Q: What is the target, and where does the binder sit?

A: The target is the phosphatase NudJ from Pseudomonadota. The site is a mostly helical surface near its C-terminus, bordered by a strand and loops.

Q: The target's sequence is: MKEPALPRLGAIAVVLHQGKVLLVRRKNPPDAGLWGFPGGHVDAGETALAAAARELAEETGVIARPVRYLTNLDIILHDAAGALQFHFLLAVVLCDYVSGTPVAADDVTDAGWIAVADVRTLPSSADVDRIIALAYSTTPTIGPI

The starting design, a 63-residue minibinder with three helices, is: MTNDEILKAYLSEFSDKELEKLLRELFQDVIQAIAMGDYELARIRFEGFLKVLKIYIEKRKSQ

Structure prediction before any mutation:
Amino acid sequence: MKEPALPRLGAIAVVLHQGKVLLVRRKNPPDAGLWGFPGGHVDAGETALAAAARELAEETGVIARPVRYLTNLDIILHDAAGALQFHFLLAVVLCDYVSGTPVAADDVTDAGWIAVADVRTLPSSADVDRIIALAYSTTPTIGPI
Amino acid sequence: MTNDEILKAYLSEFSDKELEKLLRELFQDVIQAIAMGDYELARIRFEGFLKVLKIYIEKRKSQ
């Protein structure tokens, strides 16, 4: 009897700072070797907002304050045999930078502030383009006021 | 740079097909908010969708 993969909750942190976005390079499947947003599992008893900030700090050392949800992603991936391999509902959380300089730790091999103009030159996870567009198009202007 | 200026610069490198795909995805986010009954979120997302749509239209006019 085949045991189906159970859906799991995850959260990723989107940090915009001075025309840059904080990205990490993944070590493990899915998306090993690709750039994406820091994040991981939501722990029992934890909000997805808190999970995004916690995973950000664990993976990069950067402290940021979670502000709001940008969207959710359904990550549903099958292996070559057609069996369900990964099933996540990911909360995408906008976070305001507070402190810290990104240094890769835990499940990531690289971390840094990536100028938004350079993001498309990186091998990236699916949805990164949509999330950046959503973040910049739905976040109030920080301008001179 | 403002967020709008950053967004415009970012999208300037996208092909027409890439922008069209992005617009469809952003509009689906609007519909999802409506289906959830979160109309303030839907309004915010629709305003964002319109910003990207204006960039797409302006890009096509300059070609």

What are the comparisons based on?

A: Both the structures and the outcomes, judged at the interface, are computed rather than measured. Each trial makes substitutions in the baseline, the best binder so far.

Q: Is the N3L/L26F/R45K variant a weaker or stronger partner for the target?

A: Neither, by prediction, so the baseline stays. Binder L3 loses hydrogen bonds to the backbone of target T139 and P140, F26 adds packing on target A133, and K45 keeps the bond to target L70's backbone. Gains and losses may cancel.

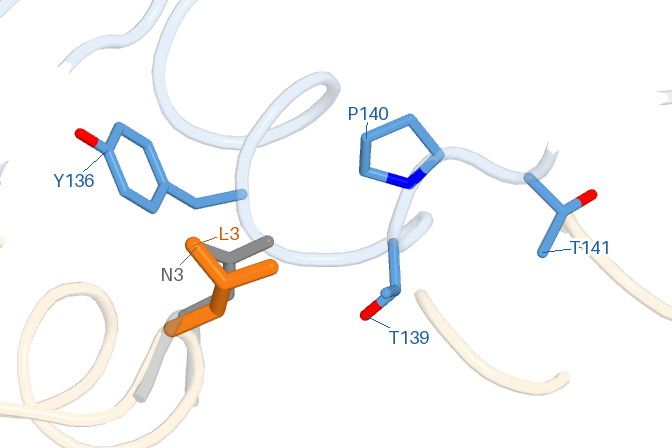
N3L near target Y136, T139 and P140, with the old side chain gray, the new orange and the target blue. Dashes in these pictures mark polar contacts in a single prediction; the text counts only contacts that most of the models share.

Q: I only have budget for variants that improve binding. Does N3L alone qualify?

A: It doesn't; predicted binding goes down. Leucine lies against target Y136 and T139, but lacks the amide that probably suits this loop's exposed backbone.

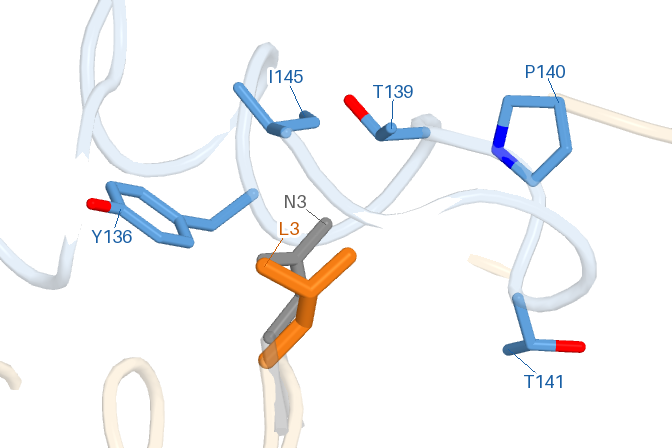
N3L beside target Y136, T139 and P140.

Q: Describe how Y10F binds compared with the baseline.

A: It is predicted to bind more tightly and becomes the baseline. The ring, on binder helix 1, still touches target V116, R120 and I132, and now packs against D129 instead of hydrogen bonding to it. Burying tyrosine's hydroxyl may cost more than that bond repays.

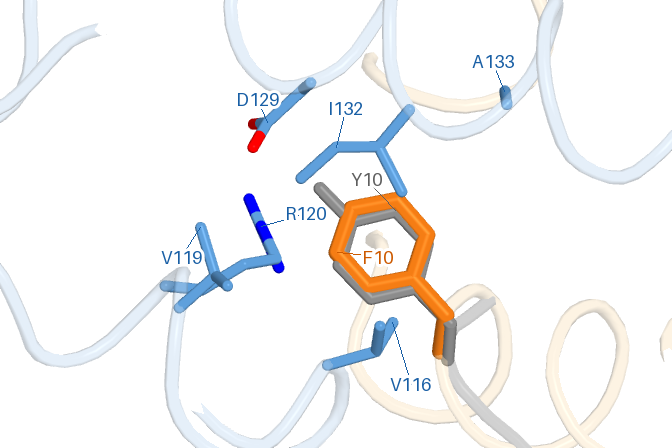
Y10F among target V116, R120, D129 and I132.

Q: Is F10Y/E13L/R45N a weaker or stronger partner?

A: Far weaker, by prediction. The binder shifts, and none of these positions keeps a steady contact. The hydrogen bonds to target R120 and L70 go along with the ring's packing, so blame can't be assigned singly.

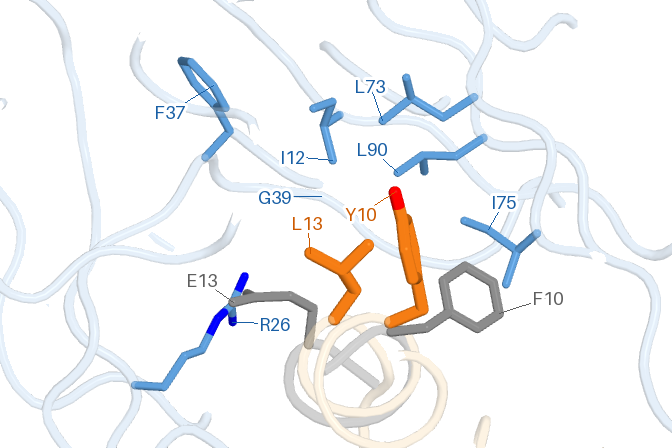
F10Y/E13L, with the old binder laid onto the new pose, near target F37, L73 and I75.

Q: Does F10D qualify as an improvement?

A: No; predicted binding falls steeply, and the binder can't be placed reliably. A short, charged side chain probably suits the hydrophobic target residues V116 and I132 poorly, and may repel D129.

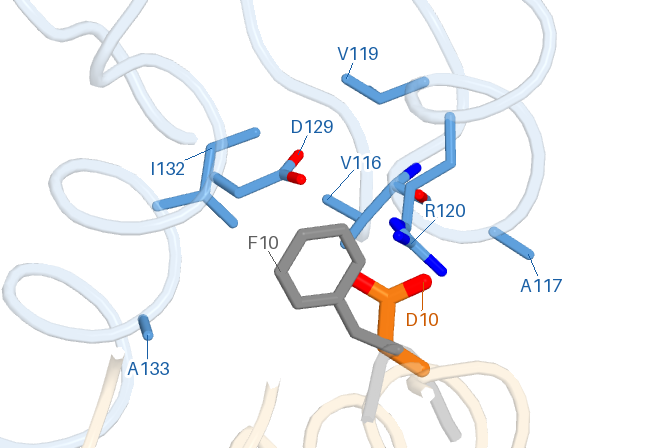
F10D laid onto the earlier pose, near target V116, D129 and I132.

Q: How does I6Y/I44H compare?

A: It is expected to bind more weakly. On helix 1, Y6 trades target V116 for Q18. On helix 3, H44 swaps packing on target T138 for a hydrogen bond to T139. Either exchange could be responsible.

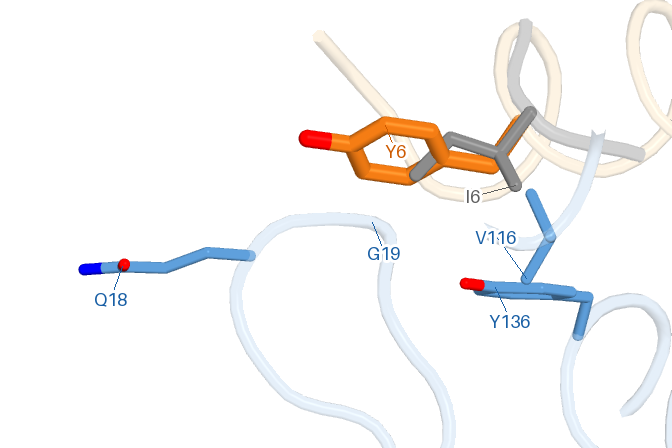
I6Y near target Q18, G19, V116 and Y136.

Q: Is N3D weaker or stronger?

A: Much weaker, as modelled. Binder D3 keeps target Y136 but loses T141. That small change hardly explains the drop, though a negative charge may sit badly near the loop's backbone carbonyls.

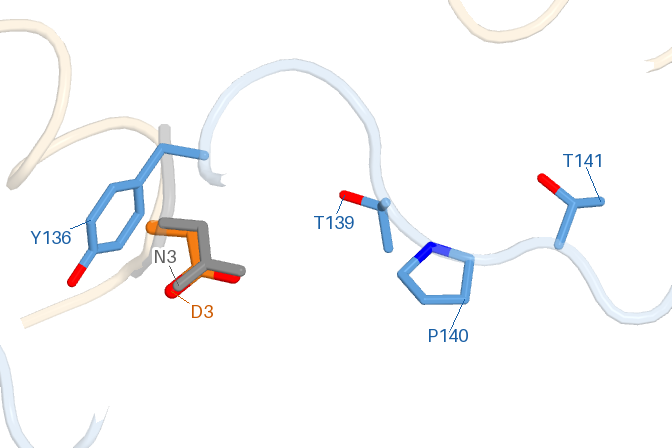
N3D beside target Y136 and T141.

Q: Is L26Y/D29N worth my budget?

A: No; computed binding goes down. On helix 2, Y26 gains hydrogen bonds to target S137 and the backbone of A133 and L134. But binder N29 loses the salt bridge to target R130 and the bond to T71, which may outweigh those gains.

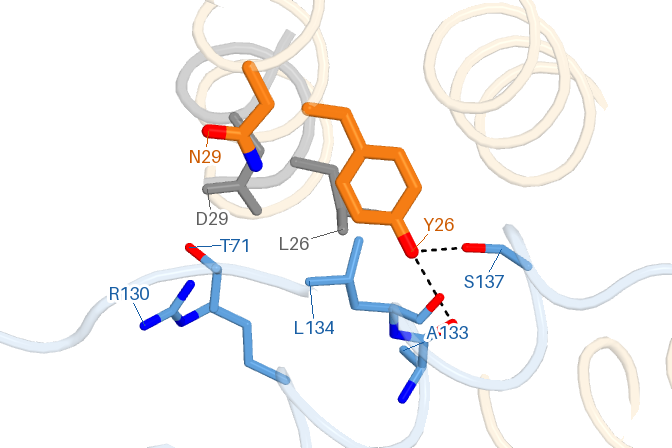
L26Y/D29N near target T71, R130, L134 and S137.

Q: Describe how F10Y/Q32S/R45H binds.

A: More weakly than the baseline, by prediction. Binder S32 gives up glancing contact with target T71 and N72, while H45 keeps the bond to target L70 and adds L134. Y10 bonds to target D129 again, an arrangement already less favored on its own.

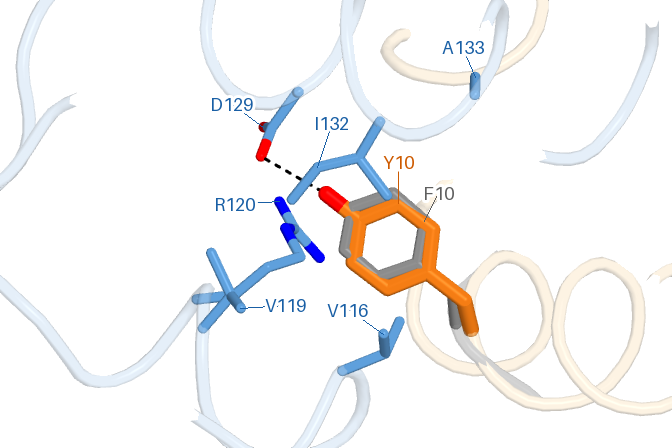
F10Y among target V116, D129 and I132.

Q: Is E25W/V52Y a weaker or stronger partner?

A: Far weaker in the prediction, with no dependable placement. In the baseline, E25 rests on target R130 and V52, on helix 3, just grazes target S137. Two bulky rings may overcrowd the interface or disturb the binder's fold.

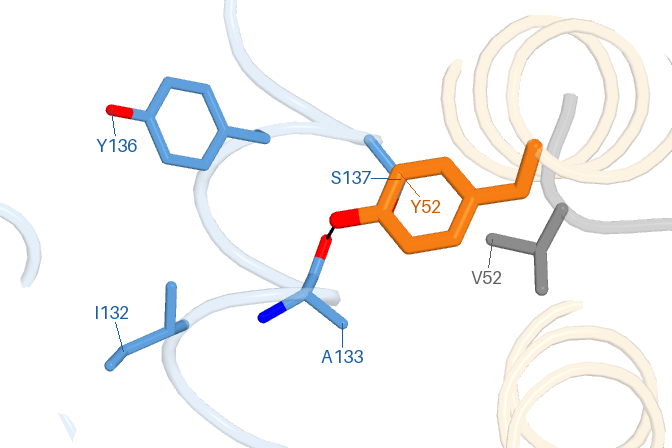
V52Y near target A133, Y136 and S137.

Q: Does F10S/I44M make the cut?

A: It doesn't; predicted binding drops sharply, and the binding position becomes uncertain. Serine probably leaves the space beside target V116 and I132 unfilled, though replacing binder I44 against target T138 may also contribute.

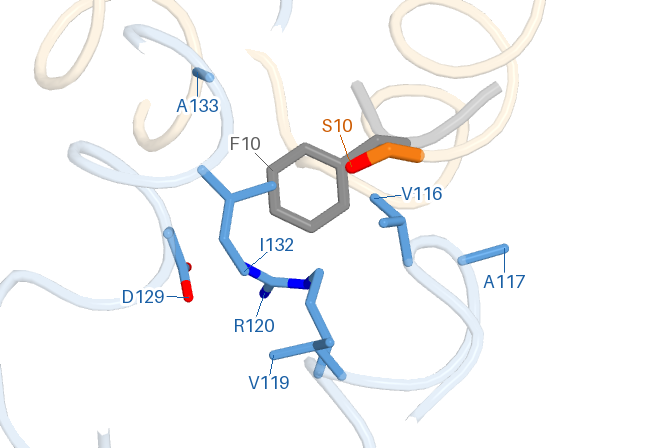
F10S near target V116, D129 and I132.

Q: How does D4G/I6L/F10I compare?

A: It is modelled as far weaker, with no trustworthy arrangement. Binder D4 only brushes target T141, but glycine may loosen helix 1. The other substitutions reshape the side chains meeting target V116, where hydrophobicity alone may not suffice.

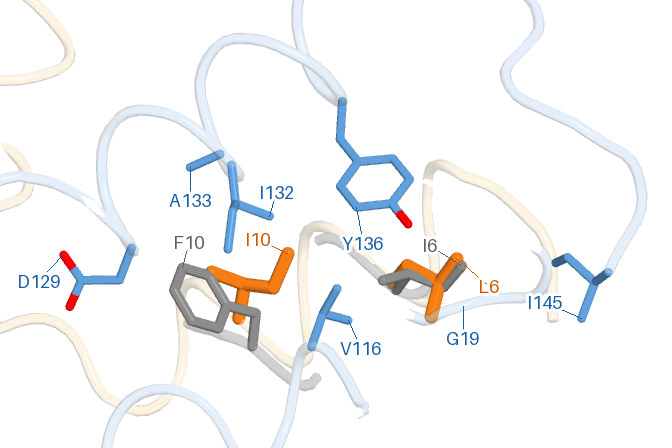
I6L/F10I near target G19, V116, I132 and Y136.

Q: Is F10Y/I44V/R45N weaker or stronger?

A: Weaker, by prediction. Binder V44 still reaches target T138, but the shorter N45 loses the bond to target L70's backbone. The less favored hydroxyl also returns at position 10, so the cost may be shared.

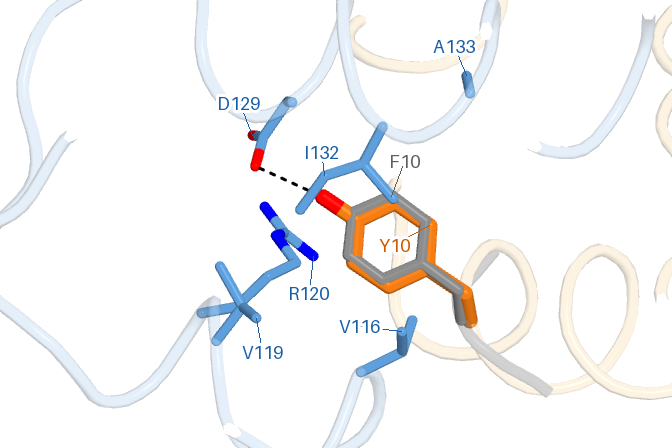
F10Y beside target R120, D129 and I132.

Q: Does I6V/L22W/D29E earn a place in my budget?

A: No; computed binding goes down greatly. Binder V6 loses target G19, W22 adds target D129, and E29 keeps both polar links. Binder E25 and L26 lose their packing on target R130 and L134, suggesting that tryptophan's bulk or glutamate's length unseats helix 2.

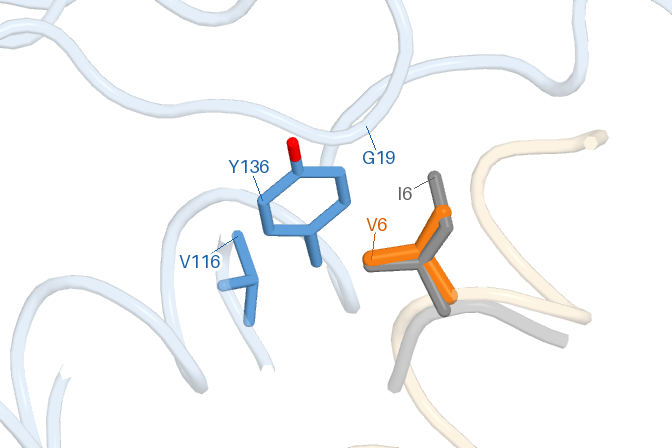
I6V near target G19, V116 and Y136.

Q: Describe how F10M/F14Y/G48N binds.

A: Much more weakly, by prediction. Binder M10 loses target R120, loop residue Y14 bonds to target D129, and N48 presses on target S137. Binder L7 and L22 lose some packing, and E25 approaches the like-charged target D129. These costs seem to outweigh the new contacts.

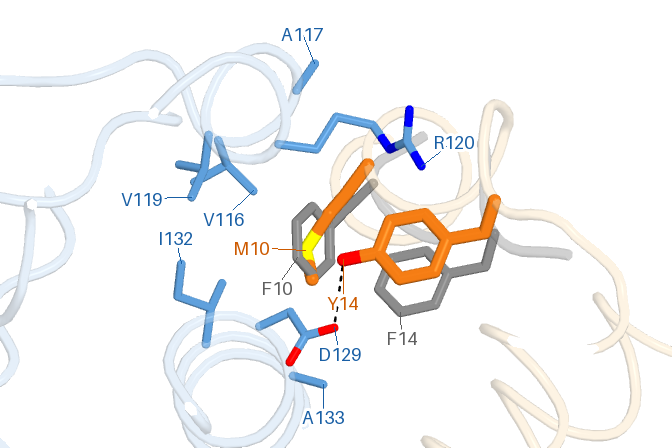
F10M/F14Y near target V116, R120 and D129.

Q: Is I6Y/A9E a weaker or stronger partner?

A: Stronger, by prediction, and both substitutions join the baseline. Binder Y6 again trades target V116 for Q18, but E9 now covers target V116 and A117, where alanine makes no steady contact. Binder F10 exchanges target R120 for V119. Since I6Y fares worse alongside I44H, the accompanying substitution appears to matter.

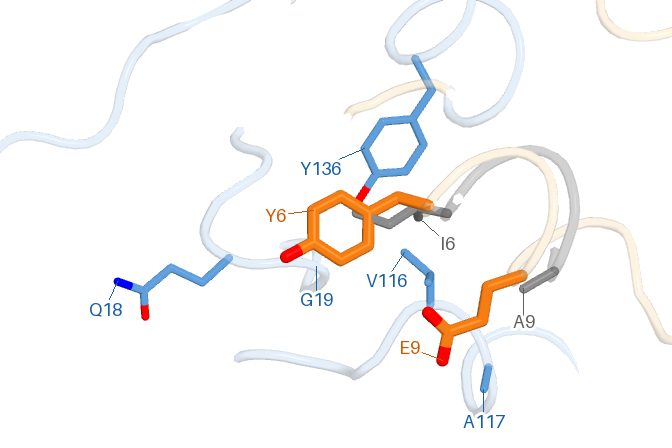
I6Y/A9E near target Q18, V116, A117 and Y136.

Q: Does Y6Q/F10V qualify for my budget?

A: It doesn't; predicted binding falls a long way. Binder Q6 keeps target Y136 but loses Q18 and G19. Binder V10 touches target V116 and Y136 but no longer reaches V119, D129 or I132, and binder E9 slips off target V116. Without either aromatic ring, helix 1 probably covers too little of this surface.

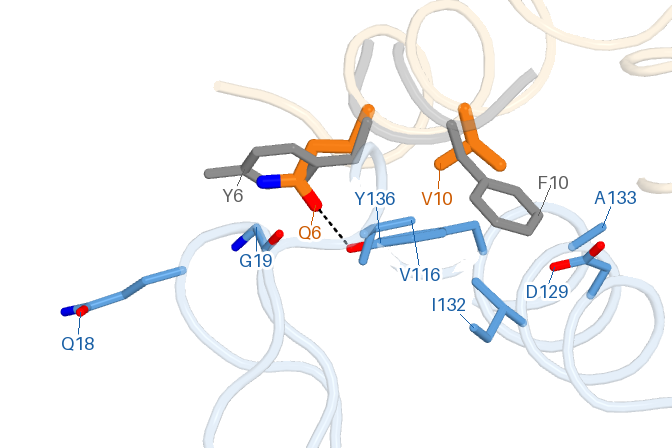
Y6Q/F10V near target Q18, G19, V116, I132 and Y136.

Q: How does E13G/I34E/E47R compare with the baseline?

A: It is expected to bind more tightly, and all three substitutions carry forward. Binder G13, at the end of helix 1, only grazes target R120, and positions 34 and 47 make no steady target contact before or after. The contacts don't explain this gain.

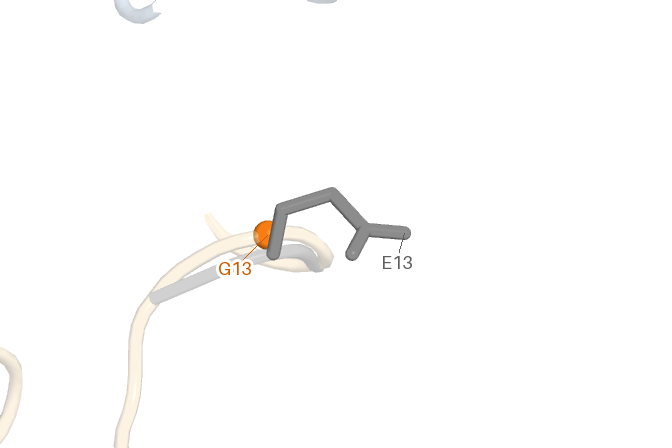
E13G, with no target residue close enough to draw.

Q: Is F10K/R45Y a weaker or stronger partner?

A: Far weaker, as modelled, with no reliable placement. Lysine would put a charge among target V116, V119 and I132, and tyrosine may not reproduce arginine's bond to target L70.

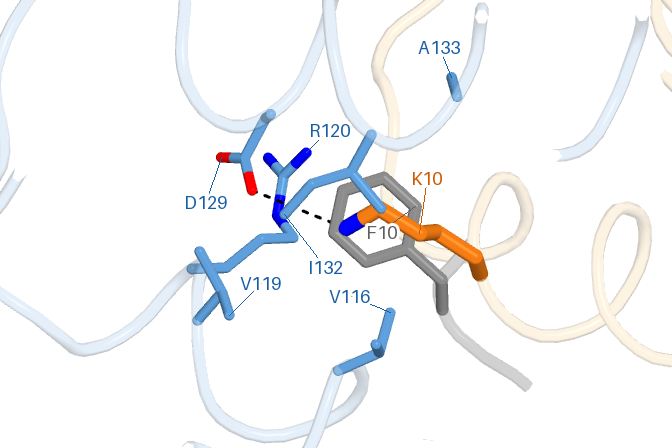
F10K near target V116, V119, D129 and I132.

Q: Which design is best overall?

A: The one carrying I6Y/A9E/Y10F/E13G/I34E/E47R, predicted to bind far better than the start, with a confidently modelled interface: MTNDEYLKEFLSGFSDKELEKLLRELFQDVIQAEAMGDYELARIRFRGFLKVLKIYIEKRKSQ

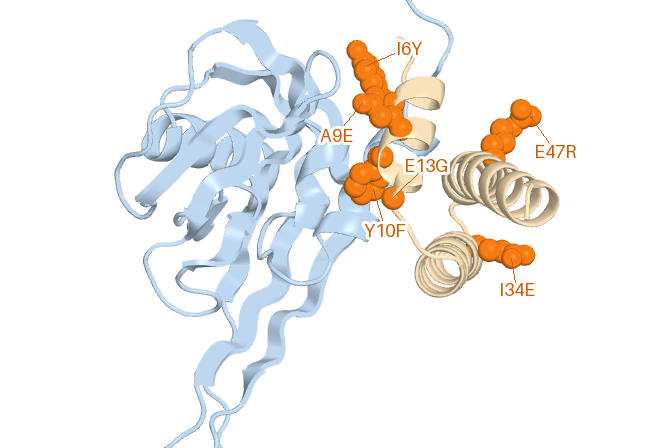
The final complex, with the target pale blue, the binder pale orange and the changed side chains as orange spheres.

Q: What does this target want from a binder?

A: The predictions favor phenylalanine at binder position 10, against target V116, V119, D129 and I132. Tyrosine does less well, and every variant with a nonaromatic residue there fares far worse, though most carry other substitutions. Elsewhere on helix 1, they favor asparagine over leucine or aspartate at position 3, and Y6 paired with E9 to cover target Q18, G19, Y136 and V116.

The favored design also keeps hydrophobic L7, L22, L26 and I44 along the target helix from A133 to T138, and F14 against target R120 and D129. Its acidic E18 and D29 pair with target R120 and R130 respectively, while R45 donates a hydrogen bond to target L70's backbone.

The predictions argue against charge at binder position 10 and, less certainly, tryptophan at 22 or 25. They give no support to trading existing packing or a salt bridge for extra hydrogen bonds.